Mutating a nanobody against the enamine deaminase RidA

The target is the enamine deaminase RidA: MKKKVHPLYYGGKKQKFARSVVSGGFIFLSGSSGRTIETGEVSSNDVTEQTKVALDKVTLALAEAGSNLEHIVKMTIYLRNMKDYQAMRDAEFQYYQNHCPSLAEDPPASTVVQVVSLSKPSMLVEFDAIAILPDD

The starting binder is a nanobody, numbered sequentially along its chain: QVQLVESGGALVQPGGSLRLSCAASGFTASDIIFSWYRQAPGKEREWVAAIISSNGLTSYEDSVKGRFTISRDDARNTVYLQMNSLKPEDTAVYYCARIAYNDRKLIQYWGQGTQVTVSS

Computed backbone of the complex, before any changes:
């Protein structure tokens, strides 16, 4: 069983944790937030927009690992404030409808929790995904 | 029927440039992401770059960042990989891939590959 690590870079700088790790037919993604790939900064104070940015990053990370959105089996979602729950869920559902309607129909297992802090004060949401690596 | 046809692979000297093209036929509005992958001799296939269809967001494997650029020409249904400052370690068969939503699922389509060789 092999372990394959995909490094994470923000602004060309290698981070001290991976973008993803592939092992045992599973893909474990590091948390994806509203930090844009281009700048590493959060550019919106709207949880709907931060959800879209986070899920775009999930989409790209899955492609890097040889998978796609349809293969997500688990989402763990961290919210700064539970008042944003419905807006986040609406944005998540709409994202799946636009990019993988079958995932909107048959969604991944999901956990949502409110947290005291995320790594930047402006972050409202972070998505932690587990996917399967499809047969090749 | 969807087909992807790559072109532009060649023998080039270190420091040179190439532009790979990936022309799609049977293209649909349901494209989600276009990617380039490569496979060097004796190595596993690795992801190189991707572009999200809906908003043009791009991402690159670190060893090619700043040297390679993925882009789209929607009018020609073609995706490009502009490769500059080529190095011997860029030698590989390059594959384009497209993920599209079709028949109620995401389907990944592959091209046949085009050989890039960087050697003096």
């Amino acid at each position: 069983m092999k372990k394959k690590v995909h490094p994470l870079y923000y602004g060309g700088k290698k981070q001290k944790f991976a973008r993803s790790v592939v092992s045992g037919g599973f893909i474990f993604l590091s948390g994806s937030s509203g930090r844009t790939i281009e700048t590493g900064e959060v550019s919106s104070n709207d949880v709907t927009e931060q959800t879209k940015v986070a899920l775009d990053k999930v989409t790209l990370a899955l492609a890097e690992a040889g998978s796609n959105l349809e293969h997500i089996v688990k989402m763990t979602i961290y919210l700064r404030n539970m008042k944003d729950y419905q807006a986040m869920r609406d944005a998540e559902f709409q994202y799946y409808q636009n990019h993988c309607p079958s995932l909107a129909e048959d969604p991944p297992a999901s956990t949502v929790v409110q947290v005291v802090s995320l790594s930047k004060p402006s972050m409202l949401v972070e998505f932690d995904a587990i996917a399967i690596l499809p047969d090749d | 029927q969807v087909q992807l046809v790559e072109s532009g692979g060649a023998l080039v000297q270190p420091g040179g440039s190439l532009r790979l093209s990936c022309a799609a036929s049977g293209f649909t509005a349901s494209d989600i992401i276009f990617s380039w992958y490569r496979q060097a001799p004796g190595k596993e296939r690795e992801w190189v770059a991707a572009i999200i269809s809906s908003n043009g967001l791009t991402s690159y494997e670190d060893s090619v960042k700043g040297r390679f650029t993925i882009s789209r020409d929607d009018a020609r249904n073609t995706v490009y990989l502009q490769m500059n400052s080529l190095k011997p370690e860029d030698t590989a068969v390059y594959y384009c891939a497209r993920i599209a939503y079709n028949d109620r699922k995401l389907i990944q389509y592959w091209g046949q590959g085009t050989q890039v060789t960087v050697s003096s």

Every complex described here is a computed model, and every binding outcome is a prediction rather than a measurement.

How does Y101I, in the binder's CDR3 loop, change affinity for the target? It is predicted to lower it sharply. In the starting design, our template, Tyr101 rests against the target's Cys100, Pro101 and Ser102 and hydrogen-bonds to the Ser102 backbone. Isoleucine has neither ring nor hydroxyl, but this candidate yields no reliable model of the complex, so we cannot tell which difference matters.

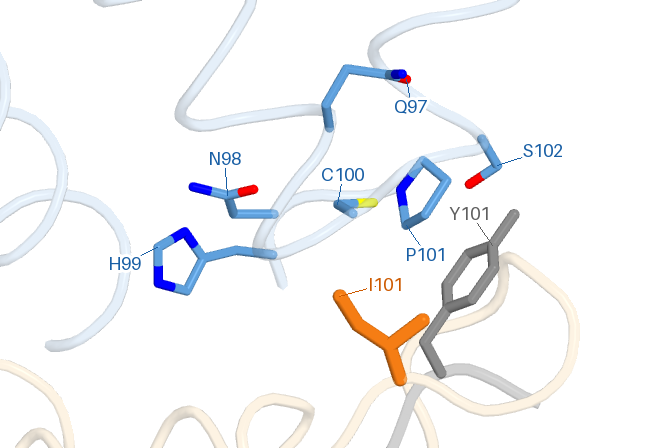
Y101I beside target Cys100, Pro101 and Ser102, with the old side chain gray, the new one orange and the target's residues blue. Each close-up shows one of several predicted models, with close polar atoms joined by dashes; only those that persist from model to model count as bonds in the text.

Does L57H, in CDR2, improve binding? No, predicted binding is neither better nor worse, and the template stays. Leu57 lies against Asp56 and Leu60 on a target helix, and histidine trades that packing for a hydrogen bond to Asp56. Elsewhere, binder Tyr37 loses its bond to the backbone of target Ala63, and binder Leu106 its packing against target Glu70. The new bond may offset these losses.

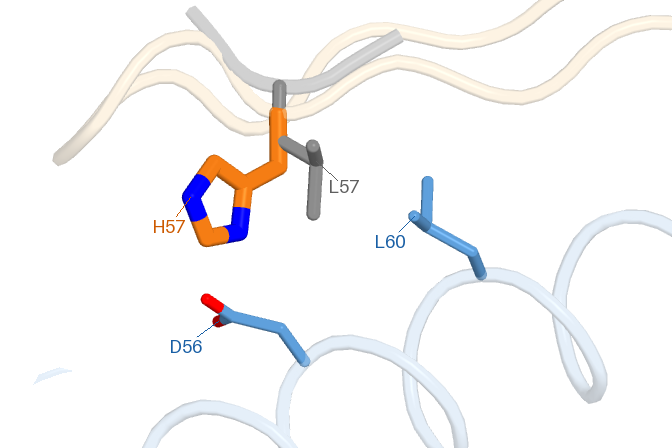
L57H with target Asp56 and Leu60.

Is complex formation favoured or disfavoured by A50L/I99P/R104K/L106H? It is strongly disfavoured in the prediction. In the template's CDR3, Arg104 forms a salt bridge with target Glu105, and Leu106 nestles against target Asn68, Glu70 and Cys100. Binder Ala50 and Ile99 only graze the target. The candidate has no dependable docked position. Proline might distort CDR3, or histidine might fit poorly in leucine's place, but we cannot separate the four mutations.

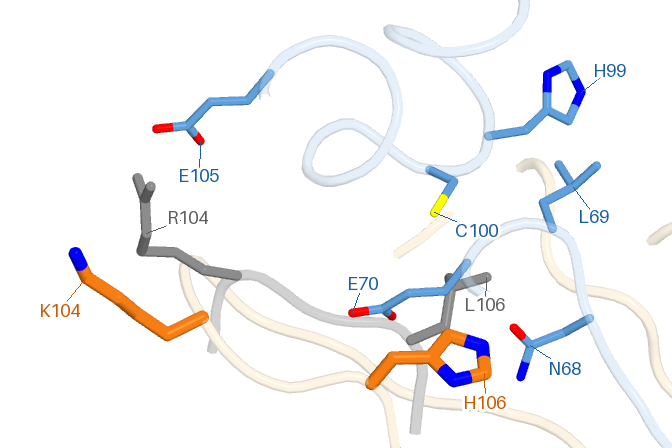
L106H and R104K, laid onto the template's pose, near target Asn68, Glu70, Cys100 and Glu105.

What does I33T, in CDR1, do to affinity? It lowers the predicted affinity. Ile33 brushes the target's Thr59, Leu60 and Ala63, whereas threonine reaches only Thr59. Binder Tyr101 also loses its contacts with target Cys100 and Ser102, which suggests that isoleucine helps hold CDR3 in place despite touching the target so lightly.

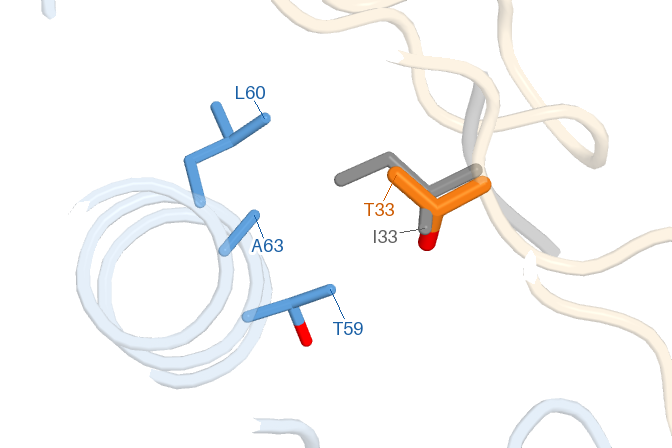
I33T with target Thr59, Leu60 and Ala63.

Is the neighbouring mutation I32S an improvement? No, it is predicted to be a large regression. Ile32 leans on the target's His99. Serine makes no lasting contact, and the hydrogen bond from binder Ser54 to His99 goes too. Binder Leu57 gains packing with target Ile37, but binder Lys65 comes near target Arg19, where the two positive charges may repel.

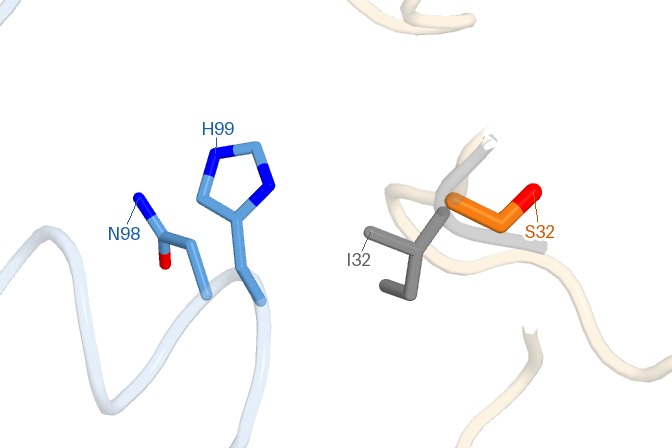
I32S with target Asn98 and His99.

Does a larger side chain there, I32H, favour or disfavour the complex? It disfavours the modelled complex, though less severely than serine. Histidine also fails to keep a steady hold on the target, and binder Ser54 again loses its bond to target His99. Both results suggest that the nonpolar packing of Ile32 supports the polar contact beside it.

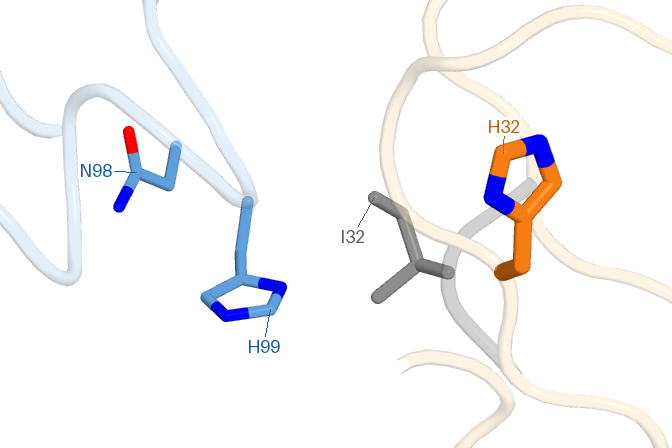
I32H with target Asn98 and His99.

How does K105E, in CDR3, change affinity? The computed affinity falls steeply. Lys105 makes only glancing contact with target Glu70 and Ser102, yet with glutamate the binder cannot be placed with confidence. Charge is a plausible cause, since the mutation replaces a positive side chain with a negative one next to the acidic Glu70.

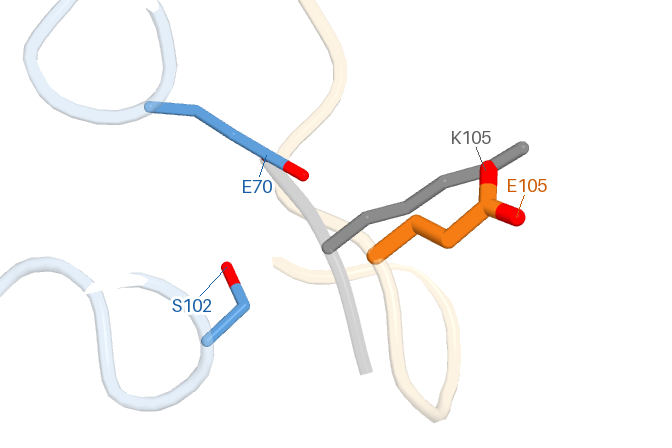
K105E, laid onto the template's pose, with target Glu70 and Ser102.

Does I33R represent an improvement in binding? No, predicted binding is far worse. Where Ile33 skims target Thr59, Leu60 and Ala63, the arginine candidate gives no trustworthy complex. A long, charged side chain probably suits this largely nonpolar patch badly, and both polar replacements at position 33 fare worse than isoleucine.

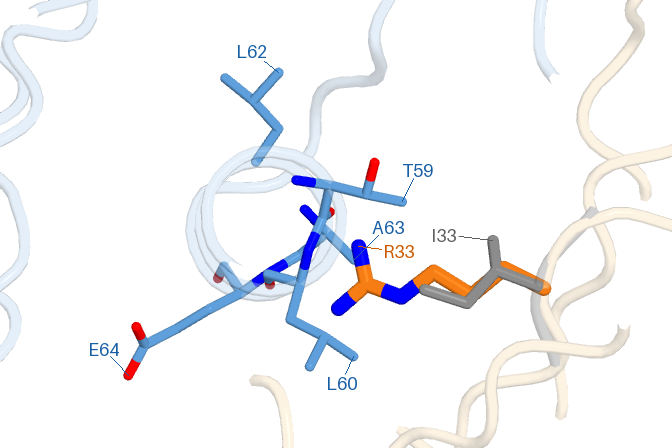
I33R, laid onto the template's pose, with target Thr59, Leu60, Ala63 and Glu64.

Is complex formation helped or hindered by L106N? It is predicted to be hindered. Asparagine keeps leucine's backbone hydrogen bond to target Glu70 and still meets Glu70 and Cys100, but it gives up target Asn68, which binder Ile99 now contacts. Binder Tyr101 loses its packing against target Cys100 and its bond to Ser102. Leucine's nonpolar bulk seems to help seat this part of CDR3.

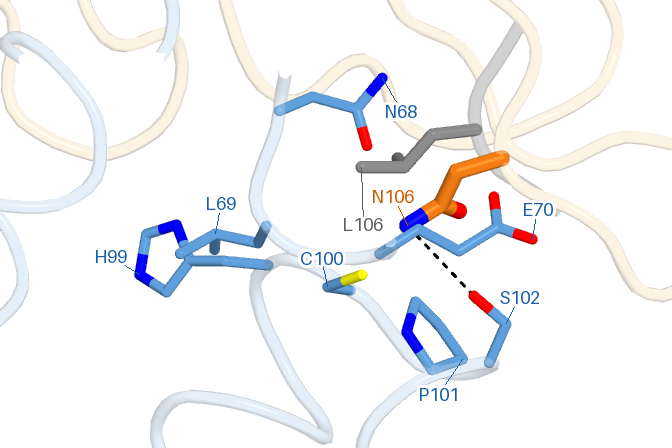
L106N with target Asn68, Glu70, Cys100 and Ser102.

What happens to affinity with I33T/I52V/L57T/S59I? It is expected to drop a long way. In the template, Ile52, Leu57 and Ser59 all press on target Leu60, and the first two also meet Asp56. No convincing bound arrangement emerges for the candidate. Shrinking three side chains while enlarging a fourth may spoil the fit to this helix. I33T is already unfavourable alone, but the share of the others is unknown.

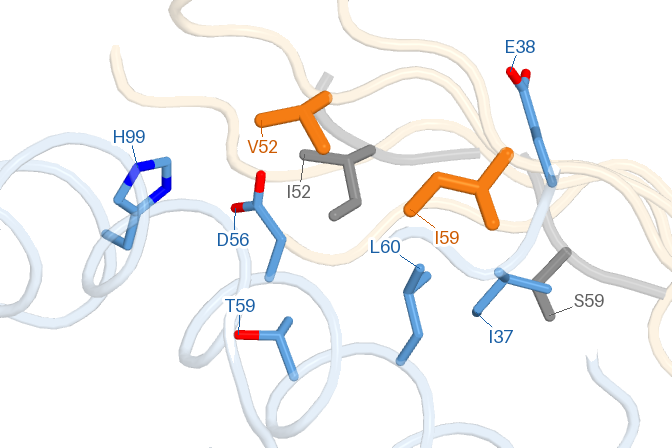
I52V and S59I with target Ile37, Asp56, Thr59 and Leu60.

Does T58S, in CDR2, improve binding? Yes, it is a predicted improvement, and this candidate becomes the template. Thr58 has no stable contact with the target, while serine, a methyl group smaller, just reaches target Leu60. Over in CDR3, Leu106 adds packing against target Leu69. These small shifts do not clearly explain the gain.

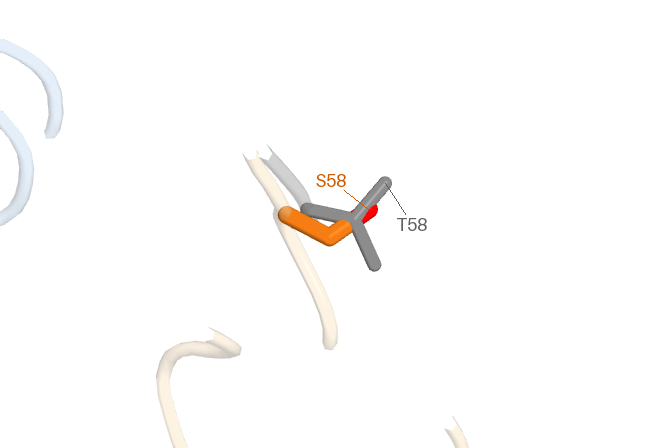
T58S, with no target residue close enough to be drawn.

Is the complex favoured or disfavoured by K105H? It is favoured in the prediction, and the mutation joins T58S in the template. Lysine merely grazes target Glu70, whereas histidine lies against it and forms a hydrogen bond. Its compact ring may present a bonding group at a better distance. Relative to the previous template, binder Leu57 also gains contact with target Ile37, and binder Arg104 gains a backbone hydrogen bond to target Ser102 and recovers its salt bridge with Glu105.

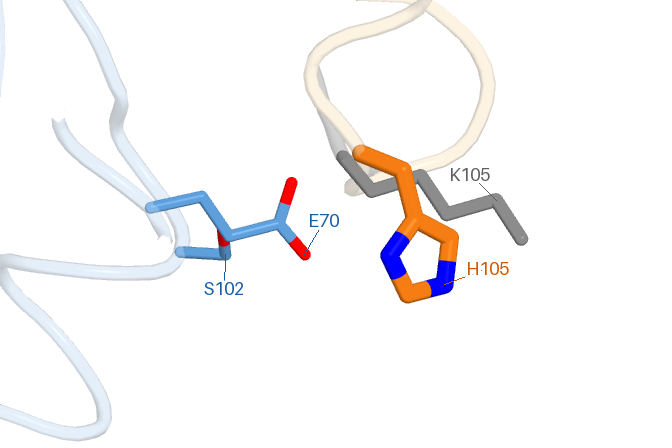
K105H with target Glu70 and Ser102.

How does I52L/L57M/S58T/Y101T change affinity? It probably leaves the modelled affinity unchanged, so none of these mutations is kept. Leu52 and Thr58 touch the same target residues as their predecessors. Met57 retains target Asp56 and Leu60 but not Ile37, and Thr101 retains only target Pro101. Binder Ser54 loses its bond to target His99, and binder Leu106 loses some packing. Possibly in compensation, binder Asp62 bonds to target Tyr9, and binder Arg104 adds contacts with target Pro101 and Ser102.

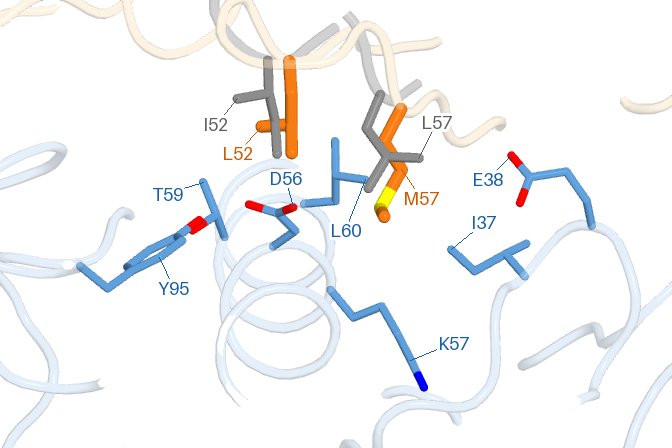
I52L and L57M with target Ile37, Asp56, Thr59 and Leu60.

Is R104K on its own an improvement? No, predicted binding is about the same, and the template keeps arginine. Lysine preserves the charge but loses the salt bridge to target Glu105 and the backbone bond to Ser102, and it only brushes target Glu70 and Ser102. That salt bridge apparently contributes little, as is common when water competes for charged groups.

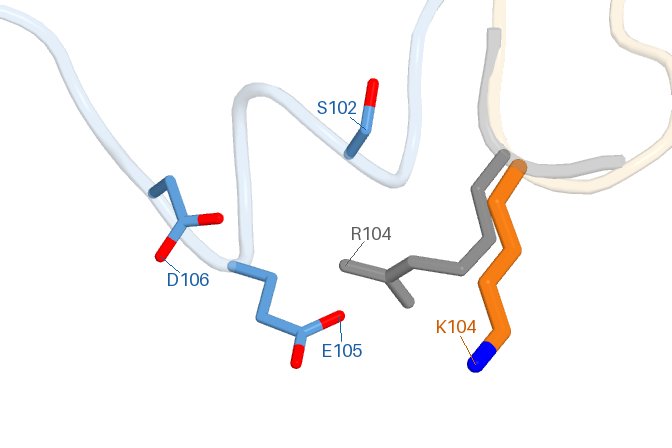
R104K with target Ser102, Glu105 and Asp106.

Is complex formation favoured or disfavoured by I52L/S54E/N55S/L57M, all in CDR2? It is predicted to be favoured, and all four mutations enter the template. Leu52 keeps the packing against target Asp56, Thr59 and Leu60. Binder Glu54 and Ser55 preserve the hydrogen bonds to target His99 and Asp56, respectively. The longer, flexible Met57 covers target Ile37, Asp56 and Leu60 and adds Lys57. Further off, binder Lys65 meets target Tyr9, and binder Arg104 adds a salt bridge to target Asp106.

Broader packing may help, and a carboxylate may be a better partner for histidine than a hydroxyl is. We cannot credit any single mutation, however, and I52L and L57M also appear in an earlier candidate that brings no gain.

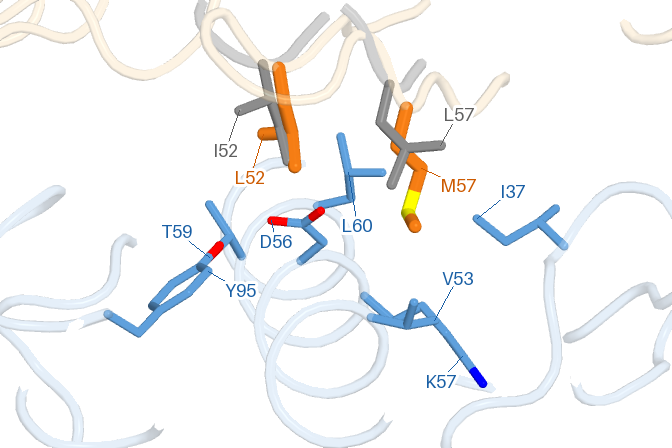
L57M and I52L with target Ile37, Asp56, Lys57, Thr59 and Leu60.

What does Y101T alone do to affinity? The predicted affinity hardly moves, and the template keeps tyrosine. Threonine holds on to target Pro101 but gives up Cys100 and Ser102, and binder Leu106 loses target Leu69. Meanwhile binder Arg104 gains a backbone-to-backbone bond with target Ser102 and packing against Glu105, which may compensate. The aromatic ring is therefore dispensable in this template. Threonine may fare better than isoleucine because it is smaller and polar, although the two are tried on different templates.

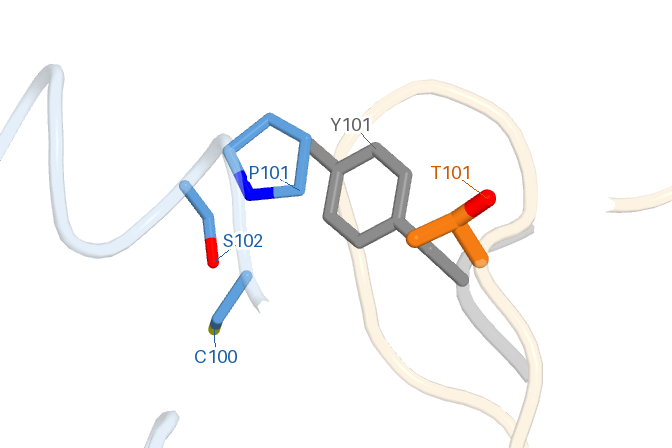
Y101T with target Cys100, Pro101 and Ser102.

The best design overall carries I52L/S54E/N55S/L57M/T58S/K105H and is predicted to bind far better than the start, with a confidently modelled interface. Its sequence is: QVQLVESGGALVQPGGSLRLSCAASGFTASDIIFSWYRQAPGKEREWVAAILSESGMSSYEDSVKGRFTISRDDARNTVYLQMNSLKPEDTAVYYCARIAYNDRHLIQYWGQGTQVTVSS

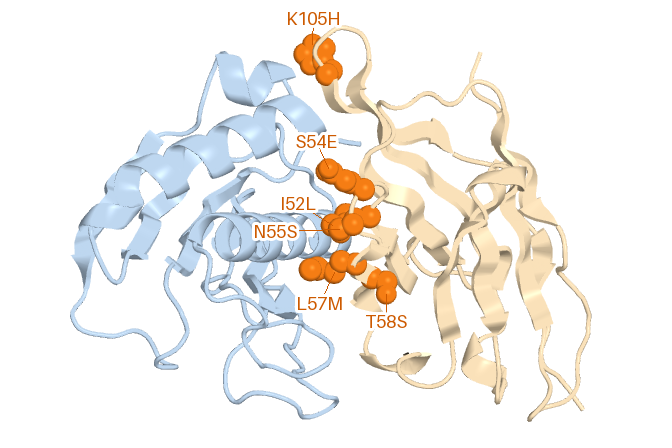
The whole final complex, with the target pale blue, the binder pale orange and the side chains that differ from the start as orange spheres.

So what does this target want from a binder? Along the target helix bearing Asp56 and Leu60, the predictions favour sizeable nonpolar side chains at binder positions 52 and 57, a hydrogen-bonding group at 55 and a small serine at 58. At target His99, they favour packing from binder Ile32 together with a hydrogen bond from position 54, with Ile33 retained next door. In the framework, Trp47 rests on target Glu64, and Asp62 and Lys65 on target Tyr9, though no mutation probes these contacts.

Around target Glu70 and Cys100, the predictions favour histidine at binder position 105 and leucine at 106. There is more latitude at binder position 104, where arginine or lysine serves, and at 101, where tyrosine or threonine does. They argue against polar or charged replacements at binder positions 32 and 33, a negative charge at 105, asparagine at 106 and isoleucine at 101. As positions 33 and 105 show, a residue that scarcely touches the target can still matter greatly to predicted binding.